# Reading a nanobody interface on a MazF-type toxin

The target is the mRNA-degrading endonuclease toxin of a MazEF toxin-antitoxin module from Actinomycetes.

Target sequence: MTKFARGQVWRADVPFNDEPAAGKYRPVVVIGISKFGNDEDGVLLVVPVTSFGDGGSPRNGDVVIDDHSQAGLKGRSWARARRLWGLSPRALDAQKGSTGTVSPEVMSAILTEVEKLF

Starting nanobody, numbered sequentially along the chain: DVQLVESGGGLVQAGGSLRLSCAASGFTFSKSVMYWGRQAPGKGREWVSGISLDGGGTAYASSVKGRFTISRDNAKNTLYLQMNNLKPEDTALYYCVKLIISRPPGSLTLSIKDYWGQGTQVTVSS

Backbone model:
Amino acid sequence: MTKFARGQVWRADVPFNDEPAAGKYRPVVVIGISKFGNDEDGVLLVVPVTSFGDGGSPRNGDVVIDDHSQAGLKGRSWARARRLWGLSPRALDAQKGSTGTVSPEVMSAILTEVEKLF
Amino acid sequence: DVQLVESGGGLVQAGGSLRLSCAASGFTFSKSVMYWGRQAPGKGREWVSGISLDGGGTAYASSVKGRFTISRDNAKNTLYLQMNNLKPEDTALYYCVKLIISRPPGSLTLSIKDYWGQGTQVTVSS
Repeated sequence: MTKFARGQVWRADVPFNDEPAAGKYRPVVVIGISKFGNDEDGVLLVVPVTSFGDGGSPRNGDVVIDDHSQAGLKGRSWARARRLWGLSPRALDAQKGSTGTVSPEVMSAILTEVEKLF
Repeated sequence: DVQLVESGGGLVQAGGSLRLSCAASGFTFSKSVMYWGRQAPGKGREWVSGISLDGGGTAYASSVKGRFTISRDNAKNTLYLQMNNLKPEDTALYYCVKLIISRPPGSLTLSIKDYWGQGTQVTVSS
């Protein structure tokens, strides 16, 4: 089984009502891991990624992903830190696997924005 | 203190429908990450469905996709699970779950802990 780590970018089957993306999957950044029962049936805390090429625009609390190639993203993107989810690892695109990672600086910025919610 | 009270379970024949509710109190519901989990007899806990903080995004376990619908009403502090076309394998104790998220002082990572409600029993007969 693939091990998940904070900062990894995965594709997830997560449609949004206000962002009808063209594809089935959307990039997400893993920011936390909580397990229950067997280790692989836990919950990942994630934030979705939006890009300029997908017709997205910045919102309050979005974090710019400057090093998008390291994250496996096509271009300049934002982590939407205030759109938190708890997702099963089974909702991720396992065939693609992790596409990359965000930098420690981007991760720190995401956590700062998430802290404002609690 | 945090309280999660699930309701709406019961005995239903296969093909039937139930709507589960989770009344939440003791925290700011609109700023809380929530999901539904379940535990069938003799099995481990299973994530069923999650919803984004703002309610705009939903996700489902493959076994329930197309049959279950999660929603949240932030004005009523309530999480819902509409379950249609129920099957015997859906029989389980269903739980409303809140993620408790904190950042310990000086930490570069989040501490994440699940708070599970009491559960509501769903039994689907063939």

Every structure and every outcome below is computed by a model, not measured in an experiment.

## 1. K31R/S52D/T58V/L110P

The first candidate carries K31R, S52D, T58V and L110P, and in the model it behaves as a badly compromised binder. The starting design remains the parent. There, binder S52 packs against target W85 and L110 against target L111, while K31 and T58 make only light contacts. The model finds no reliable placement for the candidate, so its new contacts cannot be read. Proline restricts a loop's backbone, so L110P may disturb CDR3, but nothing here separates it from the other three substitutions.

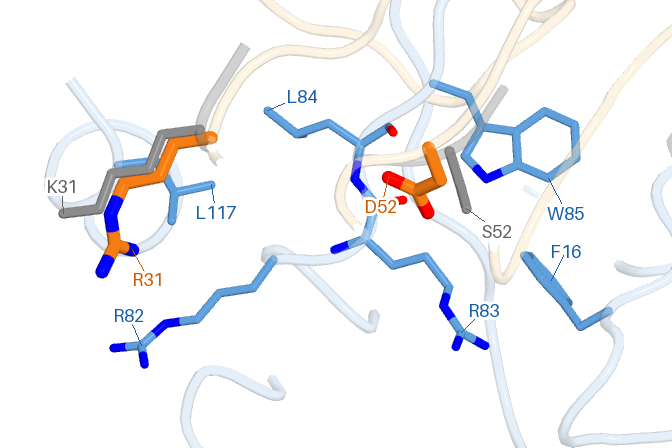
K31R and S52D laid onto the earlier design's pose, near target residues R82, R83, L84, W85 and L117; old side chains are gray, new ones orange and target residues blue. In every panel, a dashed line is a polar contact in that particular model; the text goes by what most predictions agree on, which may be fewer bonds.

## 2. L53Q

A quick pass on L53Q, in CDR2: the substitution is predicted to be binding-neutral, and the parent stays. In the parent, L53 shares a backbone-to-backbone hydrogen bond with target L84. In the candidate, the glutamine side chain instead hydrogen-bonds to the backbone of target R82 and L84. One polar link probably makes up for the other.

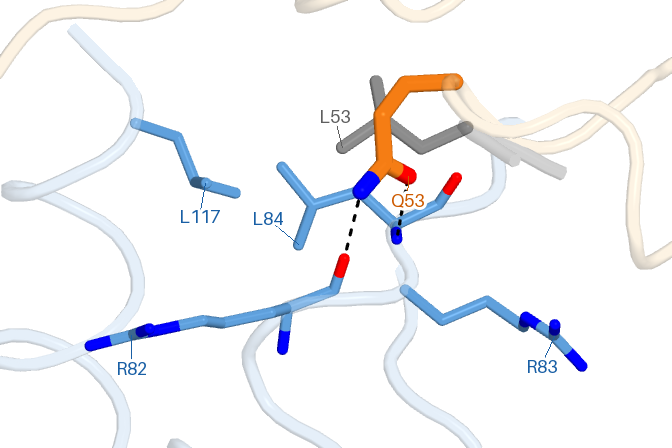
L53Q beside target residues R82, R83, L84 and L117.

## 3. Y35L/G55E

The model suggests that Y35L with G55E does not affect recognition of the target, so neither is carried forward. Y35, in CDR1, packs on target V43; L35 packs on V43, F36 and G86. At position 55 in CDR2, glycine and glutamate alike make only slight contact with target N17. Elsewhere, binder R45 loses its packing on F36. Leucine is hydrophobic, which likely lets it stand in for tyrosine on this largely nonpolar patch.

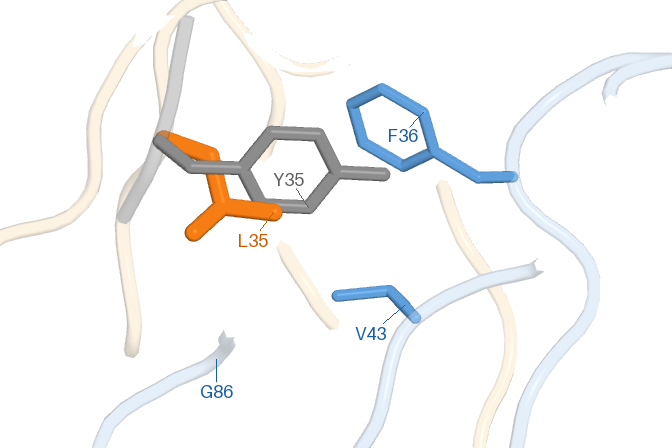
Y35L beside target residues F36, V43 and G86.

## 4. L53K

Predicted binding after L53K is weaker, and the parent is kept. The backbone hydrogen bond between L53 and target L84 disappears, leaving K53 with only glancing contacts to L84 and L117. Binder V33 also loses its packing on target L45. Since the uncharged polar glutamine is tolerated here, lysine's charge, with no acidic partner in reach, may be the problem.

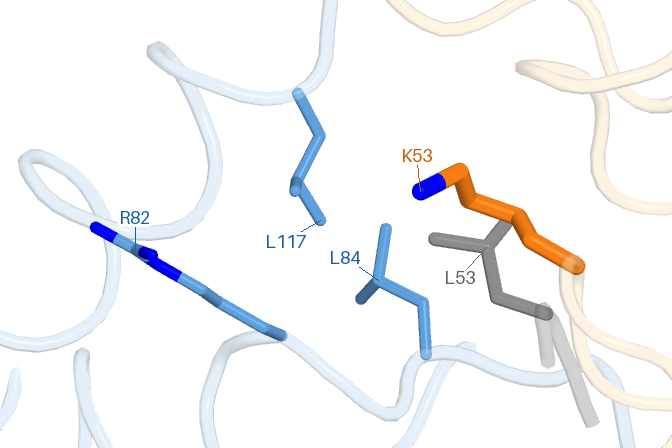
L53K beside target residues R82, L84 and L117.

## 5. Y35E/S52M

Now, when it comes to Y35E with S52M, predicted binding to the target gets worse, and the parent stands. E35 only grazes F36 and V43, where Y35 packed on V43. M52 still packs on W85, as S52 did. Binder W47 gains packing on F36 but loses its side-chain hydrogen bond to the backbone of G86; V33 loses L45, and R45 loses F36. A negative charge at position 35 probably sits poorly against hydrophobic residues, though the pair was tested only together.

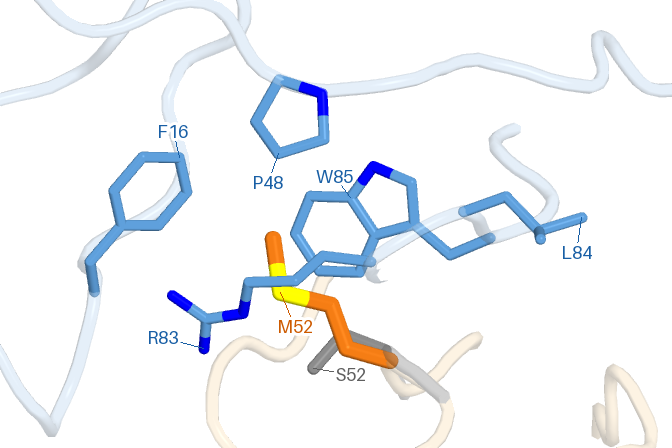
S52M beside target residues F16, P48, R83, L84 and W85.

## 6. D54N/A59F

The candidate with D54N and A59F behaves, by prediction, as a binder equivalent to the parent, which is retained. D54 forms a salt bridge with target R83 but also lies near the like-charged D18; N54 keeps only a light contact with N17. A59 packs on W85, whereas F59 covers V14, P15, W85 and L87. Binder E46 gains a salt bridge with R90, while V33 loses its packing on L45 and W85. The larger aromatic surface may offset the lost charge pairing.

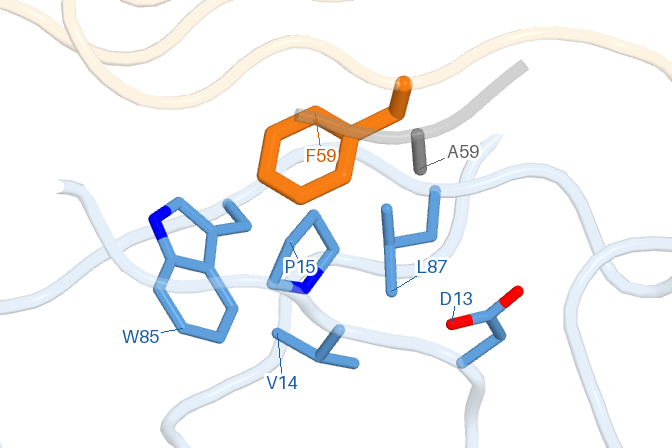
A59F beside target residues D13, V14, P15, W85 and L87.

## 7. D114N

A quick pass on D114N, in CDR3: the substitution is predicted to help binding. It is carried forward, making this candidate the new parent. D114 hydrogen-bonds to target S34; N114 keeps that bond and also packs on F36. Nearby, the backbone of binder I112 gains a hydrogen bond to S34. Asparagine stays polar without the negative charge, which probably suits a site beside an aromatic ring.

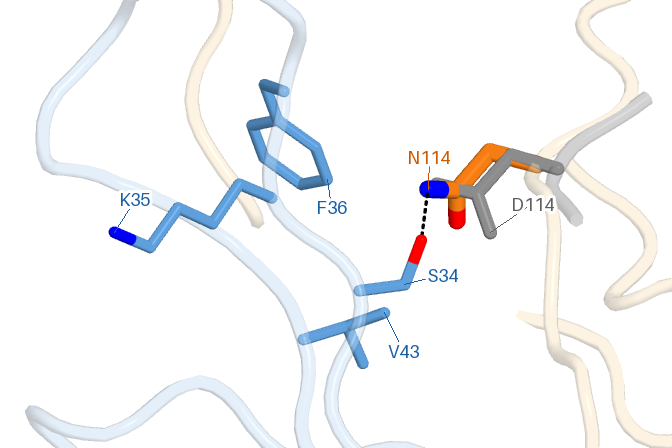
D114N beside target residues S34, K35, F36 and V43.

## 8. Y35W/I112S

The model suggests that Y35W with I112S hinders recognition of the target, so the D114N parent is kept. W35 packs on F36 and V43, just as Y35 does. I112, in CDR3, packs on G32, I33, S34 and L45 and has a backbone hydrogen bond to S34. S112 loses all of this, and its side chain hydrogen-bonds to the backbone of I33 instead. Serine is probably too small and polar to replace that packing, although the two substitutions are not separated.

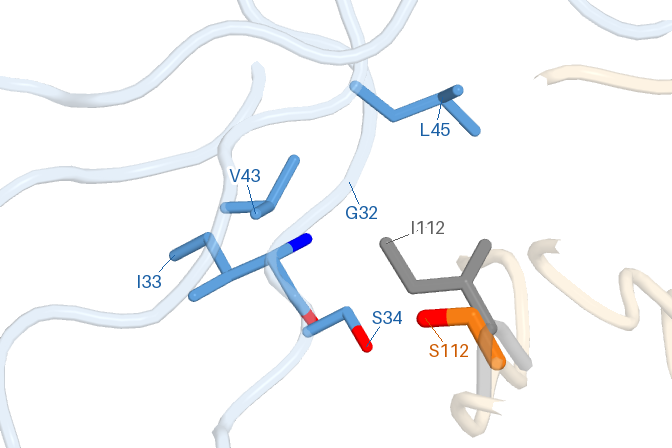
I112S beside target residues G32, I33, S34, V43 and L45.

## 9. I101M/L108G

Predicted binding after I101M with L108G, both in CDR3, is stronger. Both substitutions join D114N in the new parent. I101 packs on target L45 and F118; M101 keeps these and adds L84. L108 gives up a backbone hydrogen bond to R6, and G108 lies only lightly against L111. The backbone of W47 gains a hydrogen bond to D41, while that of I112 loses its bond to S34. Methionine's longer side chain may help by reaching more hydrophobic surface, but the credit cannot be divided.

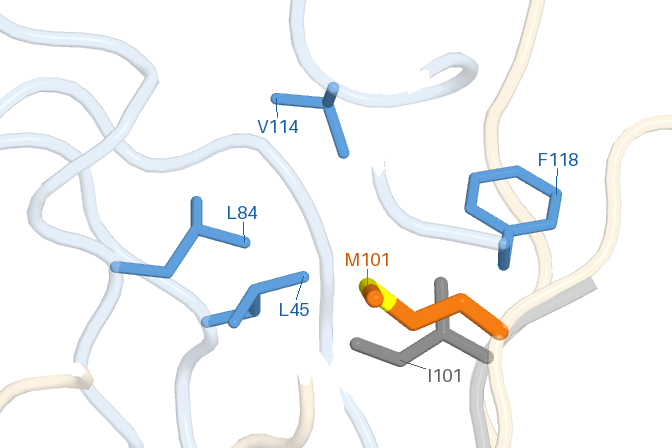
I101M beside target residues L45, L84, V114 and F118.

## 10. G57I/S102K/P105G/S111V

Now, when it comes to G57I, S102K, P105G and S111V together, predicted binding to the target gets better, and all four enter the new parent. G57, in CDR2, makes only light contacts, whereas I57 packs on F16, P48, R83 and W85. In CDR3, position 102 stays a slight neighbor of F118, and positions 105 and 111 have no steady target contact before or after. S52 and D54 now pack on R83, while K65 loses its salt bridge with D13. The new hydrophobic surface of I57 is the clearest contact gain, but no variant isolates it.

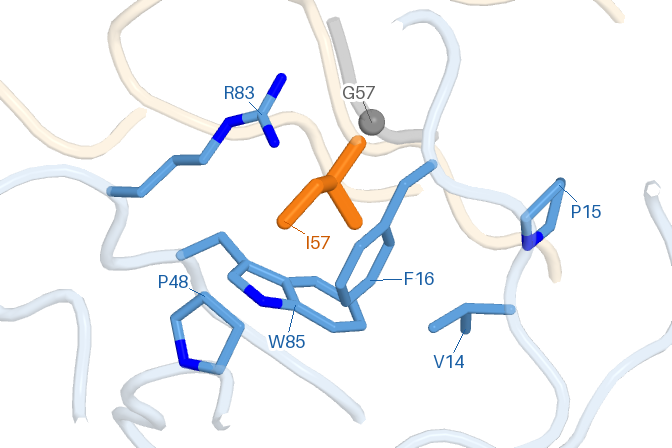
G57I beside target residues V14, P15, F16, P48, R83 and W85.

## 11. L99H

The L99H candidate behaves in the model as a severely compromised binder, and the parent remains. L99, in CDR3, packs on target V43 and L45; H99 keeps only V43. A regained salt bridge between binder K65 and target D13 does not compensate. Histidine's more polar ring is probably a poor match for this aliphatic pair.

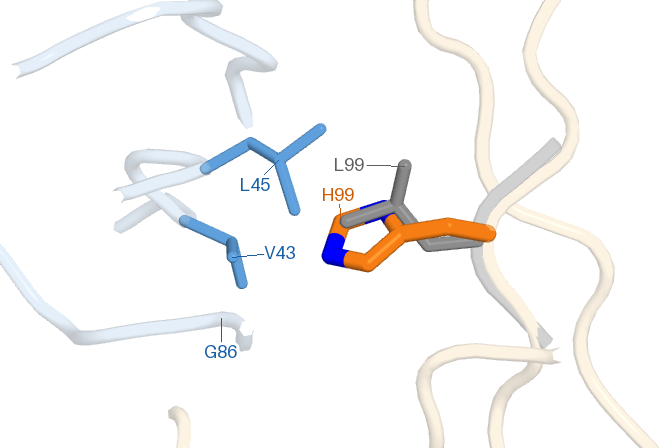
L99H beside target residues V43, L45 and G86.

## 12. V33M

A quick pass on V33M, in CDR1: the substitution is predicted to hurt binding severely, so the parent stays. Valine and methionine pack on the same target residues, L45, L84 and W85. Around them, K31 loses L117, D54 loses its packing on R83, and W47 loses its side-chain hydrogen bond to the backbone of G86. Methionine's extra length may crowd the site, but the contacts do not fully explain so large a drop.

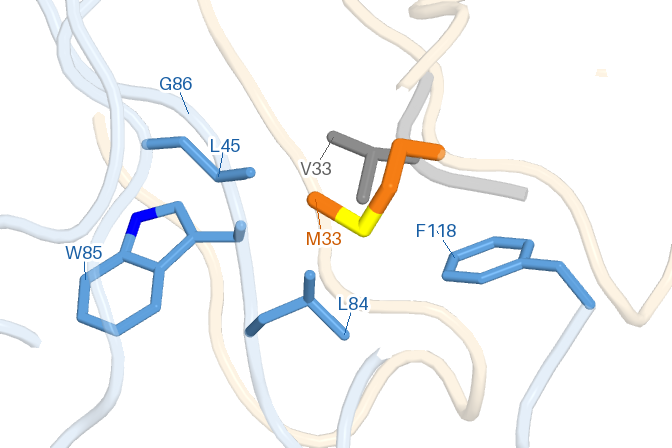
V33M beside target residues L45, L84, W85, G86 and F118.

## 13. I57N/R103K

The model suggests that I57N with R103K hinders recognition of the target, and the parent is retained. N57 packs only on W85, giving up F16, P48 and R83. K103, in CDR3, keeps the salt bridge with target E115 but loses the packing of R103 on L111 and F118. The backbone hydrogen bond between G56 and N17 also goes. Lost packing at both positions is a likely cause, with the shares unknown.

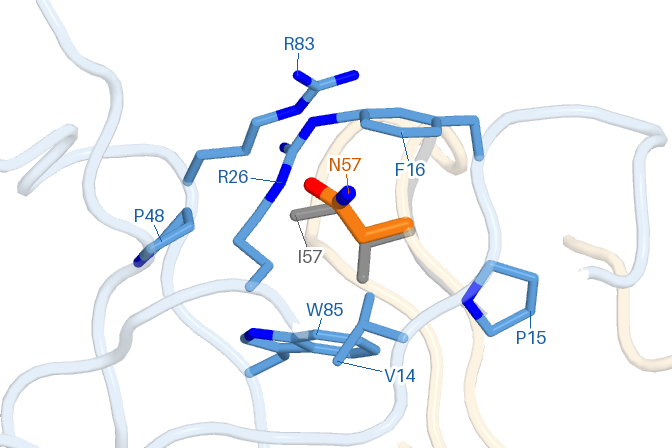
I57N beside target residues V14, P15, F16, R26, P48, R83 and W85.

## 14. L53F/M101I/T109K/I112V

Predicted binding after L53F, M101I, T109K and I112V is far weaker, and the parent stands. F53 keeps L84 and L117 and adds F118. I101 loses V114, and V112 loses I33 but gains a backbone hydrogen bond to S34. K109 still packs on R6, as T109 does. Elsewhere, K31 loses L117, I57 loses F16, and G56 loses its bond with N17. Placing lysine beside the like-charged R6 may contribute, but the four are not separated.

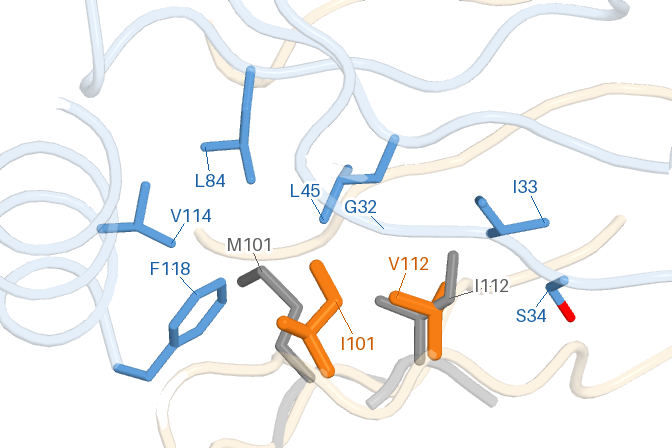
M101I and I112V beside target residues G32, I33, S34, L45, L84, V114 and F118.

## 15. D54R/N114Y

Now, when it comes to D54R with N114Y, predicted binding to the target gets much worse, so the parent is unchanged. In that parent, D54 forms a salt bridge with R83 and N114 hydrogen-bonds to S34. The model cannot place the candidate with confidence, so neither new side chain has contacts to interpret. R54 would replace attraction to R83 with like-charge repulsion, a plausible cause that remains untested on its own.

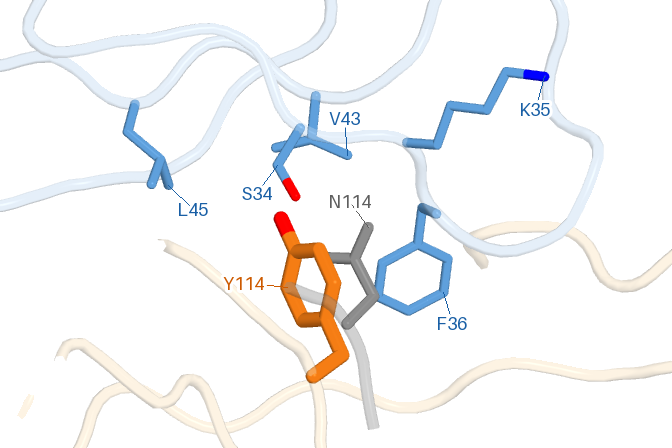
N114Y beside target residues S34, K35, F36, V43 and L45.

## The best design and what this target wants

The best design is the candidate from trial 10, carrying G57I, I101M, S102K, P105G, L108G, S111V and D114N. It is predicted to bind far better than the starting nanobody.

Final sequence: DVQLVESGGGLVQAGGSLRLSCAASGFTFSKSVMYWGRQAPGKGREWVSGISLDGGITAYASSVKGRFTISRDNAKNTLYLQMNNLKPEDTALYYCVKLIMKRPGGSGTLVIKNYWGQGTQVTVSS

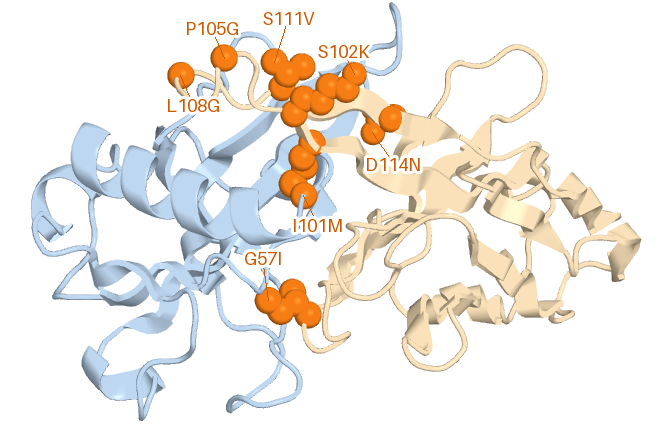
The whole final complex, with the target in pale blue, the binder in pale orange and the side chains that differ from the start as orange spheres.

The predictions favor a hydrophobic core. V33 and L99 matter most clearly: each contacts L45, and a single substitution at either is costly. I112 also belongs here, though its serine and valine replacements were tried only in company. Position 35 accepts tyrosine or leucine, while glutamate looks unwise.

Around that core, the predictions favor isoleucine at 57 and methionine at 101, both with shared credit. Position 53 tolerates leucine or glutamine but not lysine.

At the polar edge, asparagine at 114 is the best-supported choice, since D114N was tested alone. Arginine at 103 pairs with E115 and also packs nearby. Aspartate at 54 pairs with R83, yet its loss alongside A59F cost nothing overall, so that salt bridge may be replaceable; arginine there is a risk. The changes at 102, 105, 108 and 111 came along with others, and their own worth remains unknown.